Client: The target is acylphosphatase: MQRVQILVSGKVQMVFFRVYTQKFARELSDVSGYVRNLPDGRVEILAEGSKESLAKLVNWAQKKGSPGSRVTKTDVKWNEIKIREYSDFQITY
My starting antibody Fv, numbered sequentially along each chain, is: VH: QVQLKESGPGILQPSQTLSLTCSFSGFSLEEFGFMFSWIRQPSGKGLEWLAHINWLDGKAYNPSLKSRLKISKDTSNNQVFLKITSVDTADTATYYCVQIGEGYWGQGTSVTVSS VL: DIVLTQSPGSLAVSLGQRATISCRASESVVELGQSNLHWYQQKPGQPPKLLIYRADERDSGIPDRFSGSGSRTDFTLTINPVEADDVATYYCQQHRNLPMTFGAGTKLEIK

Folding the sequences together gives this model.
């Protein structure tokens, strides 16, 4: 089981990016974690799940995002984990 | 390697506030997005989860103890803290700092509340 | 709260024999396709040590004689063969819901 941190740069705040992220993550059968706006204008996604499901989330964040967004860069960090620490996928602040 | 070390007062009297510190090495609280828990164990008894804090300062408490617990962190010093107010002899236990996600446990610190 | 009921409370087993420890959850510990049920070993004077995570995955450095099985609410830790070094108390733990909870423990002794 993996954990991924995705830092998303671009026009990604005030465009419903977090709502669409939560919706996409919840459609993946095994993903938990959170999405939040950062003070520097980026969006952070922290997600736990299978490598396959998380790769889909990373690809969505890199290539699509919310309809009103424009993603210019993603910074992605992966870790292997043993025990899931998040039980749902939530918007946090 | 991640290492966790608890420290505390050893002995308290009833009604005092128990203050516990967990010190980390082998990673930074800023770098890993880990969640840290306090878990206690009375001598010869089972394990009880008390609270957790994540690197975003998200907190949760055991509902049975929530009014008496305060968890906090100092990210720059790689420390997590727990306070338990109005202690009683029932709070006598070994207290562990735990990183559940990787299965890392501290050695524990023994706390006795003497009557 | 999810209550974990361990049985037996204590167990005496001869060296070389099989020990079987049960953990029953008051509701399913499965979430997102994974069992959130874990096993710990605690030797006297030591902190708990992770043995098995996600019901059946051995932690690094845990011998093959430790195995976990089960699903949803009914889980088993098996030690086969039992060695002298296995004298300890064994706990199951769930992290499907907060508060995370532990079983009351099973004390293993050598006959």
């Amino acid at each position: 089981m993996q954990r991924v941190q995705i830092l998303v740069s671009g026009k990604v705040q005030m465009v419903f990016f977090r709502v669409y992220t939560q919706k996409f993550a919840r459609e993946l059968s095994d993903v938990s974690g959170y999405v939040r706006n950062l003070p520097d204008g980026r969006v952070e996604i922290l997600a736990e799940g299978s490598k396959e499901s998380l790769a889909k989330l990373v690809n969505w964040a890199q290539k699509k995002g919310s309809p009103g967004s424009r993603v210019t860069k993603t910074d992605v960090k992966w870790n292997e984990i043993k025990i899931r620490e998040y039980s749902d996928f939530q918007i946090t602040y | 390697q991640v290492q966790l070390k608890e420290s505390g007062p050893g002995i308290l009297q009833p009604s005092q506030t128990l203050s516990l510190t967990c010190s980390f090495s082998g990673f930074s609280l800023e770098e890993f997005g880990f969640m840290f828990s306090w878990i206690r164990q009375p001598s010869g008894k089972g394990l009880e989860w008390l609270a957790h804090i994540n690197w975003l300062d998200g907190k949760a408490y055991n509902p049975s103890l929530k009014s008496r617990l305060k968890i906090s962190k100092d990210t720059s010093n790689n420390q997590v803290f727990l306070k338990i107010t109005s202690v009683d002899t029932a709070d006598t236990a070994t207290y562990y700092c735990v990183q559940i996600g990787e299965g890392y446990w501290g050695q524990g610190t023994s706390v006795t509340v003497s009557s | 709260d999810i209550v974990l009921t361990q049985s037996p409370g204590s167990l005496a087993v001869s060296l070389g024999q099989r020990a079987t420890i049960s953990c029953r959850a008051s509701e399913s510990v499965v979430e997102l396709g994974q069992s959130n049920l874990h096993w710990y070993q605690q030797k006297p004077g030591q902190p708990p040590k992770l043995l098995i995570y996600r019901a059946d995955e051995r932690d690094s450095g845990i011998p093959d004689r430790f195995s976990g099985s089960g699903s949803r609410t009914d889980f088993t830790l098996t030690i086969n063969p039992v060695e002298a070094d296995d004298v300890a108390t064994y706990y199951c733990q769930q992290h499907r819901n907060l508060p995370m909870t532990f079983g009351a423990g099973t004390k293993l002794e050598i006959k």

Consultant: All structures here are computed, and each effect on binding reflects a calculated interface score rather than an experiment.

Client: What happens with light Q34->K, R54->L and R96->L?

Consultant: That variant scores far below the starting design, our template, and yields no reliable pose. Light Q34 and R54 lie against target M1, and R54 hydrogen-bonds to the target K82 backbone, which leucine's side chain cannot do. Light R96 only grazes target S87. Any of the changes could be responsible.

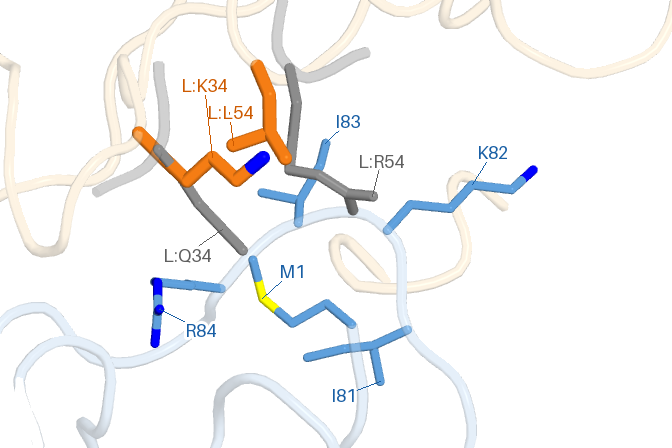
Light R54->L and Q34->K near target M1, K82 and R84, with old side chains gray, new ones orange and target residues blue. The close-ups each come from a single predicted structure, whose polar contacts are dashed; the text follows the consensus of the predictions, so the two can differ.

Client: And heavy F32->N, in CDR-H1?

Consultant: It scores above the template and replaces it. Phenylalanine only brushes target R3 and N79; asparagine brushes just N79, and light Q34 stops packing against target M1. These contacts don't explain the gain, though a polar residue may suit this polar edge.

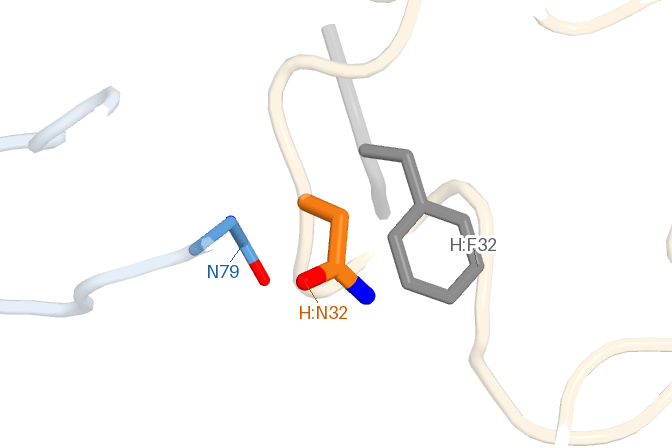
Heavy F32->N beside target N79.

Client: How about heavy L56->D with light H38->F and R54->Y?

Consultant: This is predicted to bind far more weakly, with no dependable pose. Heavy L56 packs against target Y34, R36 and E44, where aspartate could be repelled by the glutamate. Light H38's contact with target I83 and light R54's backbone bond are also at stake.

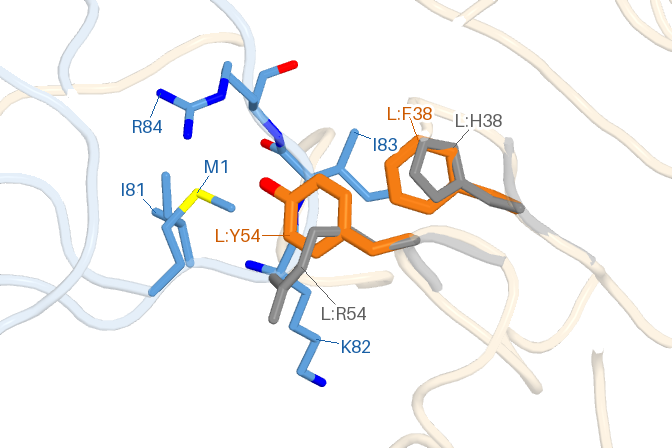
Light R54->Y and H38->F, laid onto the earlier pose near target M1, K82 and I83.

Client: What does heavy G33->V do?

Consultant: It scores level with the template, so glycine stays. Valine turns faint contact with target R3 and L46 into packing against Q5 and L46. There is apparently room, but little reward for filling it.

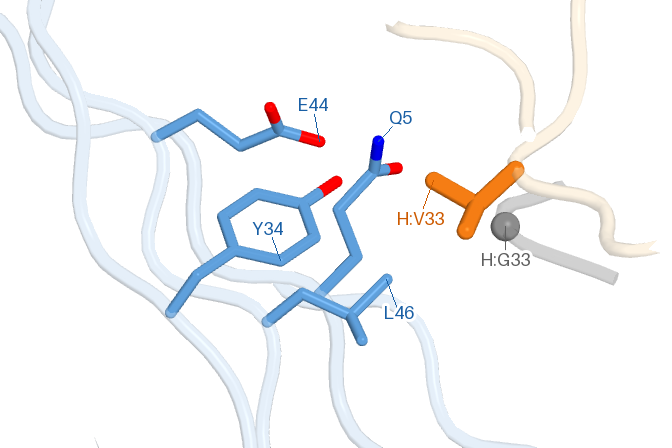
Heavy G33->V near target Q5 and L46.

Client: Suppose we combine heavy W55->Y and G58->Q with light Q34->E?

Consultant: The combination comes out ahead in the prediction and becomes the template. In CDR-H2, tryptophan rests on target E44, whereas tyrosine hydrogen-bonds to target Y34 and E44 and packs against both and L46. Heavy Q58 reaches target T92 with a hydrogen bond, where glycine has no lasting contact.

In CDR-L1, glutamate turns a hydrogen bond with target R84 into a salt bridge, and light H95 also gains a bond to target E85. The polar partners look well matched, but no single change can take the credit.

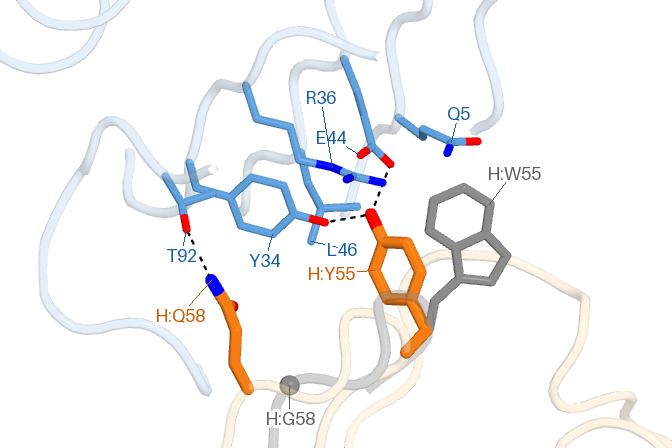
Heavy W55->Y and G58->Q with target Y34, E44, L46 and T92.

Client: What about heavy M35->Q and L56->Y, plus light D59->S?

Consultant: They score far below the template, without a credible pose. Heavy M35 packs against target E85 and Y86, and heavy L56 against target Y34 and R36, so added polarity or bulk may disturb the fit. Serine also lacks the charge for light D59's salt bridge to target K82.

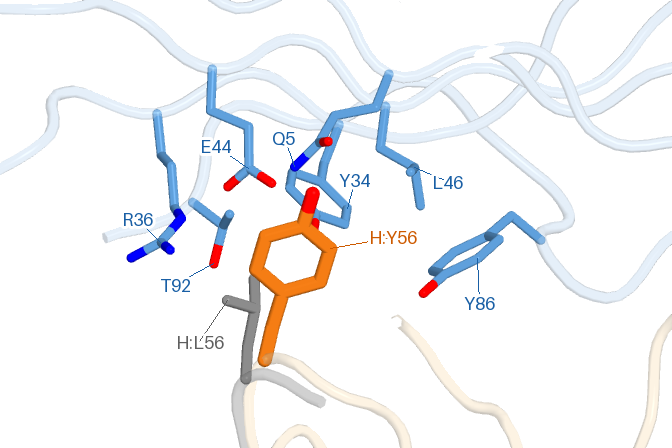
Heavy L56->Y, laid onto the earlier pose near target Y34 and R36.

Client: And heavy E102->I with light R54->H and D59->S?

Consultant: Predicted binding is much weaker, and no trustworthy pose emerges. Heavy E102 sits near the like-charged target E85 but forms a salt bridge with target R3. Removing that acid while altering both light residues that hold target K82 plausibly sacrifices too much.

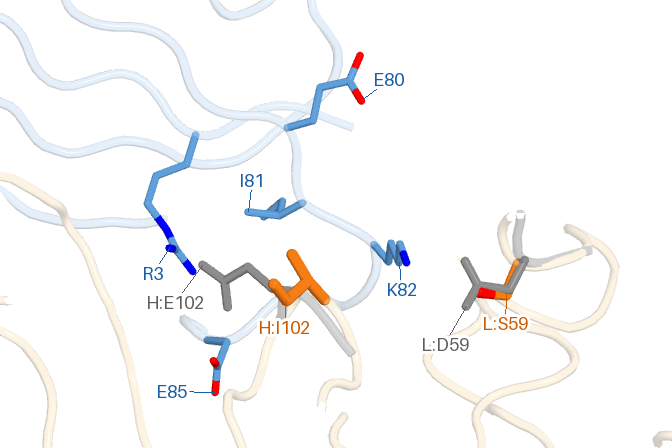
Heavy E102->I and light D59->S, laid onto the earlier pose near target R3, K82 and E85.

Client: How do heavy Y55->F and E102->R fare with light Y53->K?

Consultant: They come out far behind in the prediction, with the pose uncertain. Phenylalanine lacks the hydroxyl available for bonding to target Y34 and E44. The other changes would put positive charges near target R3 and K82, so repulsion may contribute.

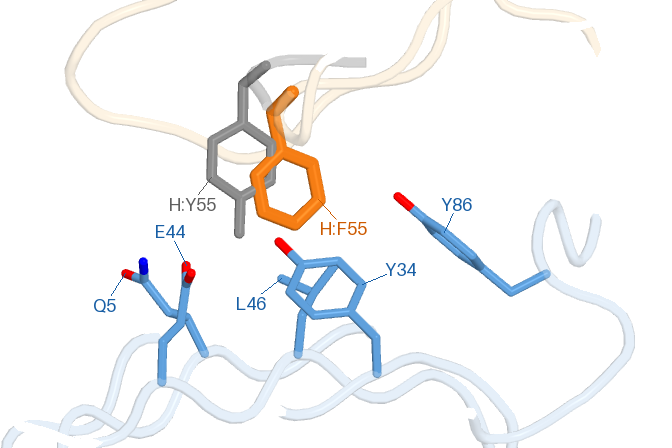
Heavy Y55->F, laid onto the earlier pose near target Y34, E44 and L46.

Client: What about heavy M35->F alone?

Consultant: The score is essentially unchanged, and the template stands. The ring packs against target E85 and Y86 as methionine does, while light H95 loses its bond to E85. Either hydrophobic side chain seems acceptable.

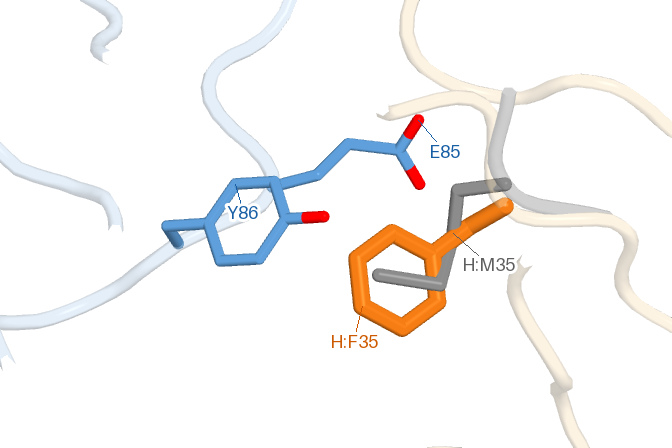
Heavy M35->F against target E85 and Y86.

Client: And heavy Y55->L and G101->R with light D59->W?

Consultant: That variant scores far below the template and has no convincing pose. Heavy G101, in CDR-H3, uses its backbone to hydrogen-bond with target K82, I83 and E85, a close approach that arginine could hinder. Heavy Y55's hydroxyl and light D59's charge disappear too.

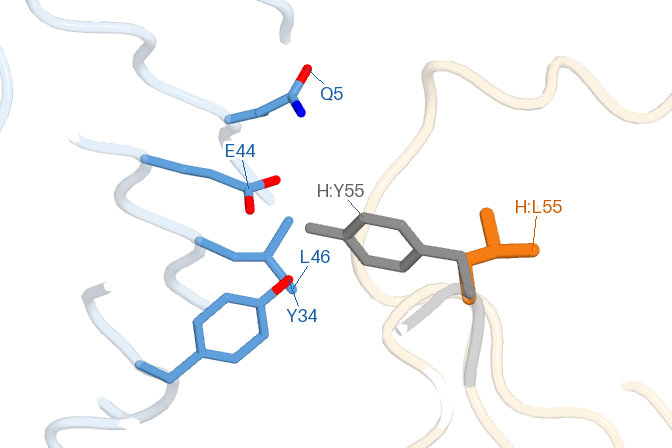
Heavy Y55->L, laid onto the earlier pose near target Y34, E44 and L46.

Client: What follows from heavy N54->W and L56->W with light L32->V?

Consultant: Binding is predicted to be far weaker. Heavy W54 packs against target Y86 instead of hydrogen-bonding to it, heavy W56 extends to target E44, and light V32 loses target S32. Heavy Y55's bonds to target Y34 and E44 vanish, perhaps because the flanking rings crowd it. New bonds from heavy M35 and Q99 to target E85 don't compensate.

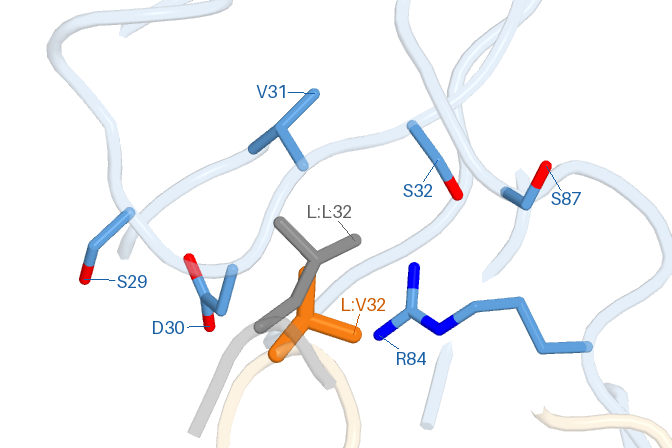
Light L32->V near target D30, S32 and R84.

Client: What does heavy G101->Y do by itself?

Consultant: It comes out far behind in the prediction. Tyrosine keeps the backbone bonds to target K82 and I83, packs against target R3, I81 and I83, and hydrogen-bonds to R3. However, its backbone bond to target E85 goes, as do heavy E102's salt bridge to R3, heavy I100's packing on I83 and heavy M35's on target Y86. The ring seems to win contacts at its neighbors' expense.

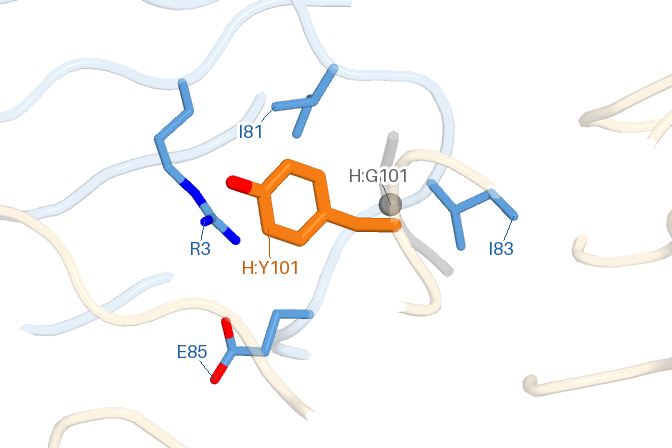
Heavy G101->Y among target R3, I81, I83 and E85.

Client: How about light L32->P, Y53->L and R54->Q?

Consultant: Together they score far below the template. Proline gives up leucine's packing against target D30, S32 and R84, and glutamine loses arginine's hold on target M1 and K82. Light L53 still touches K82 and adds target I83, but light E31 and H95 lose target S87 and E85, respectively. The light chain's grip appears to loosen broadly.

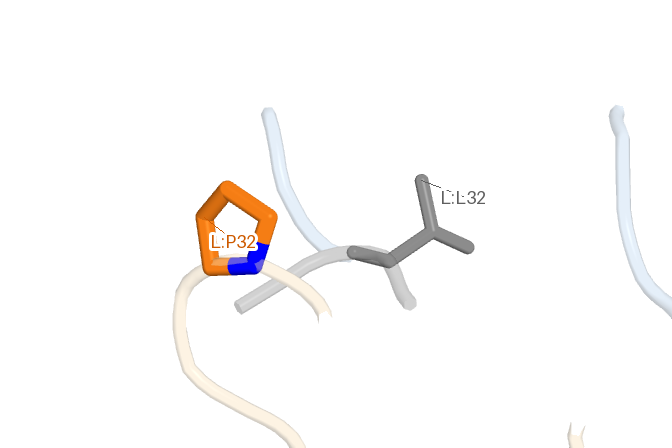
Light L32->P, with the old binder laid onto the new pose.

Client: And light R54->E, D59->Y and R96->Y?

Consultant: This variant is predicted to bind much more weakly, with no reliable placement. Light R96 only skims target S87, so I would sooner suspect the changes around target K82: glutamate cannot donate arginine's hydrogen bond, and tyrosine cannot replace aspartate's charge.

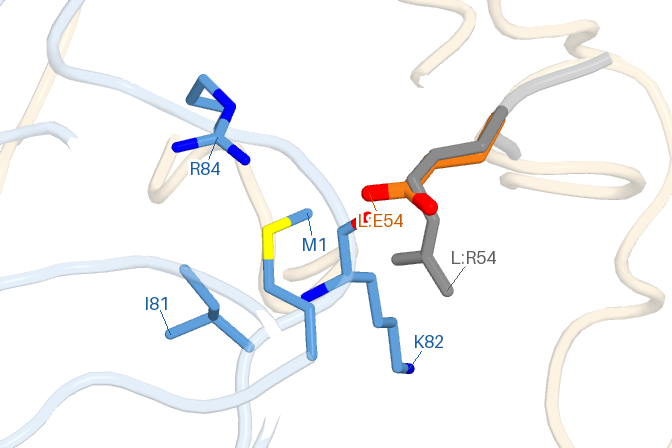
Light R54->E, laid onto the earlier pose near target M1 and K82.

Client: What about heavy G101->L with light G33->N and R54->G?

Consultant: It scores far below the template. Leucine packs against target I83, R84 and E85 but, like tyrosine, loses the backbone bond to E85, while heavy I100 again leaves I83. That repetition suggests crowding. Light G54 also loses target M1 and K82, and light position 33 has no stable contact either way.

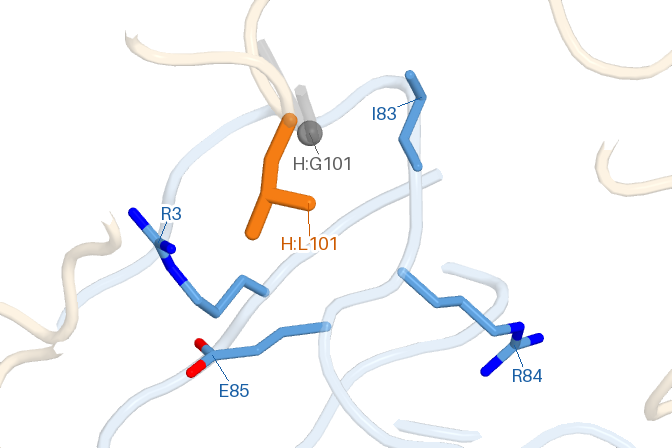
Heavy G101->L near target I83, R84 and E85.

Client: How do heavy E30->D, M35->F and L56->I fare?

Consultant: They are predicted to bind more tightly, giving a new template. Heavy position 30 stays clear of the target, F35 retains target E85 and Y86, and I56 retains target Y34 and R36. Heavy E102 no longer sits close to target E85, possibly easing repulsion, though heavy Y55 loses packing on target E44. Heavy M35->F alone makes little difference, and the contacts don't single out a cause.

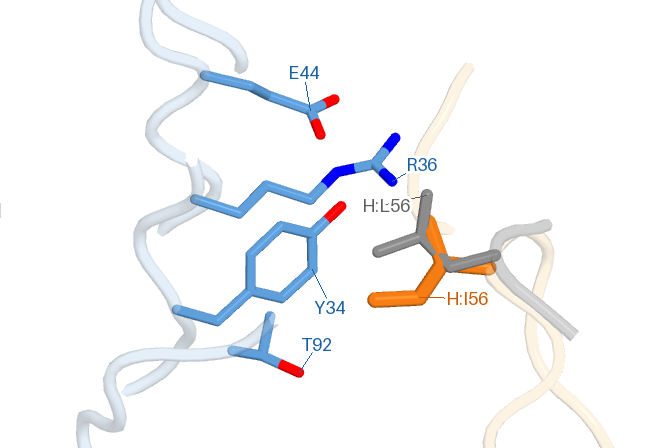
Heavy L56->I against target Y34 and R36.

Client: And light L98->R, in CDR-L3?

Consultant: It scores about the same, so the template keeps leucine. Neither side chain engages the target steadily. Hydrogen bonds appear from heavy N32 to target N79 and from the heavy F35 backbone to target E85, without a predicted benefit.

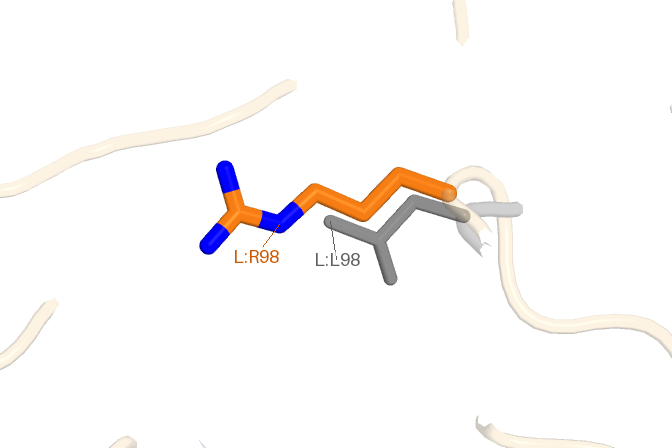
Light L98->R, with no target residue close enough to draw.

Client: Which design is best overall?

Consultant: The current template, which scores far above the start and has a confidently modelled interface. It carries heavy E30->D, F32->N, M35->F, W55->Y, L56->I and G58->Q, plus light Q34->E: VH: QVQLKESGPGILQPSQTLSLTCSFSGFSLDENGFFFSWIRQPSGKGLEWLAHINYIDQKAYNPSLKSRLKISKDTSNNQVFLKITSVDTADTATYYCVQIGEGYWGQGTSVTVSS VL: DIVLTQSPGSLAVSLGQRATISCRASESVVELGESNLHWYQQKPGQPPKLLIYRADERDSGIPDRFSGSGSRTDFTLTINPVEADDVATYYCQQHRNLPMTFGAGTKLEIK

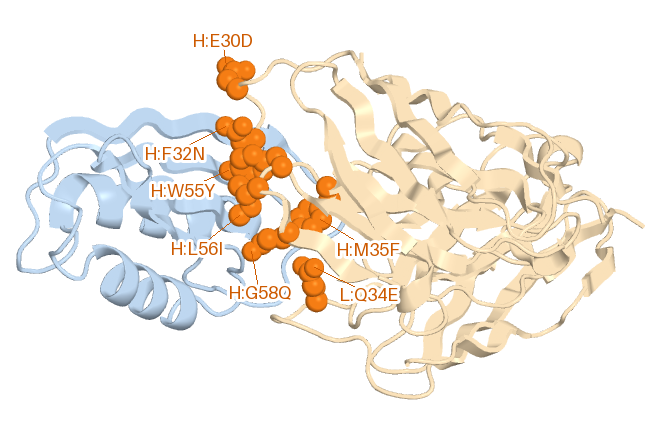
The final complex, with target pale blue, binder pale orange and side chains that differ from the start as orange spheres.

Client: What does this target want from a binder?

Consultant: The predictions favor a close fit along the target loop from K82 to S87. Keep glycine at heavy 101 for backbone bonding, and surround target I83 with heavy I100 and light H38, Y53 and H95. Pair acids with the target's bases: heavy E102 with R3, light E34 with R84 and light D59 with K82. Retain light R54 for target M1 and the K82 backbone, and light L32 for target D30 and R84.

Heavy 35 suits methionine or phenylalanine against target E85 and Y86, with heavy N54 bonding to Y86. Heavy 56 suits leucine or isoleucine against target Y34 and R36. Heavy Y55 and Q58 arrive with a predicted gain, though their contacts are not evident in the final model.

The predictions disfavor bulk at heavy 101 most directly. They also caution against large rings at heavy 54 and 56, and against replacing heavy E102 or light R54 and D59, although that evidence comes only from combined changes.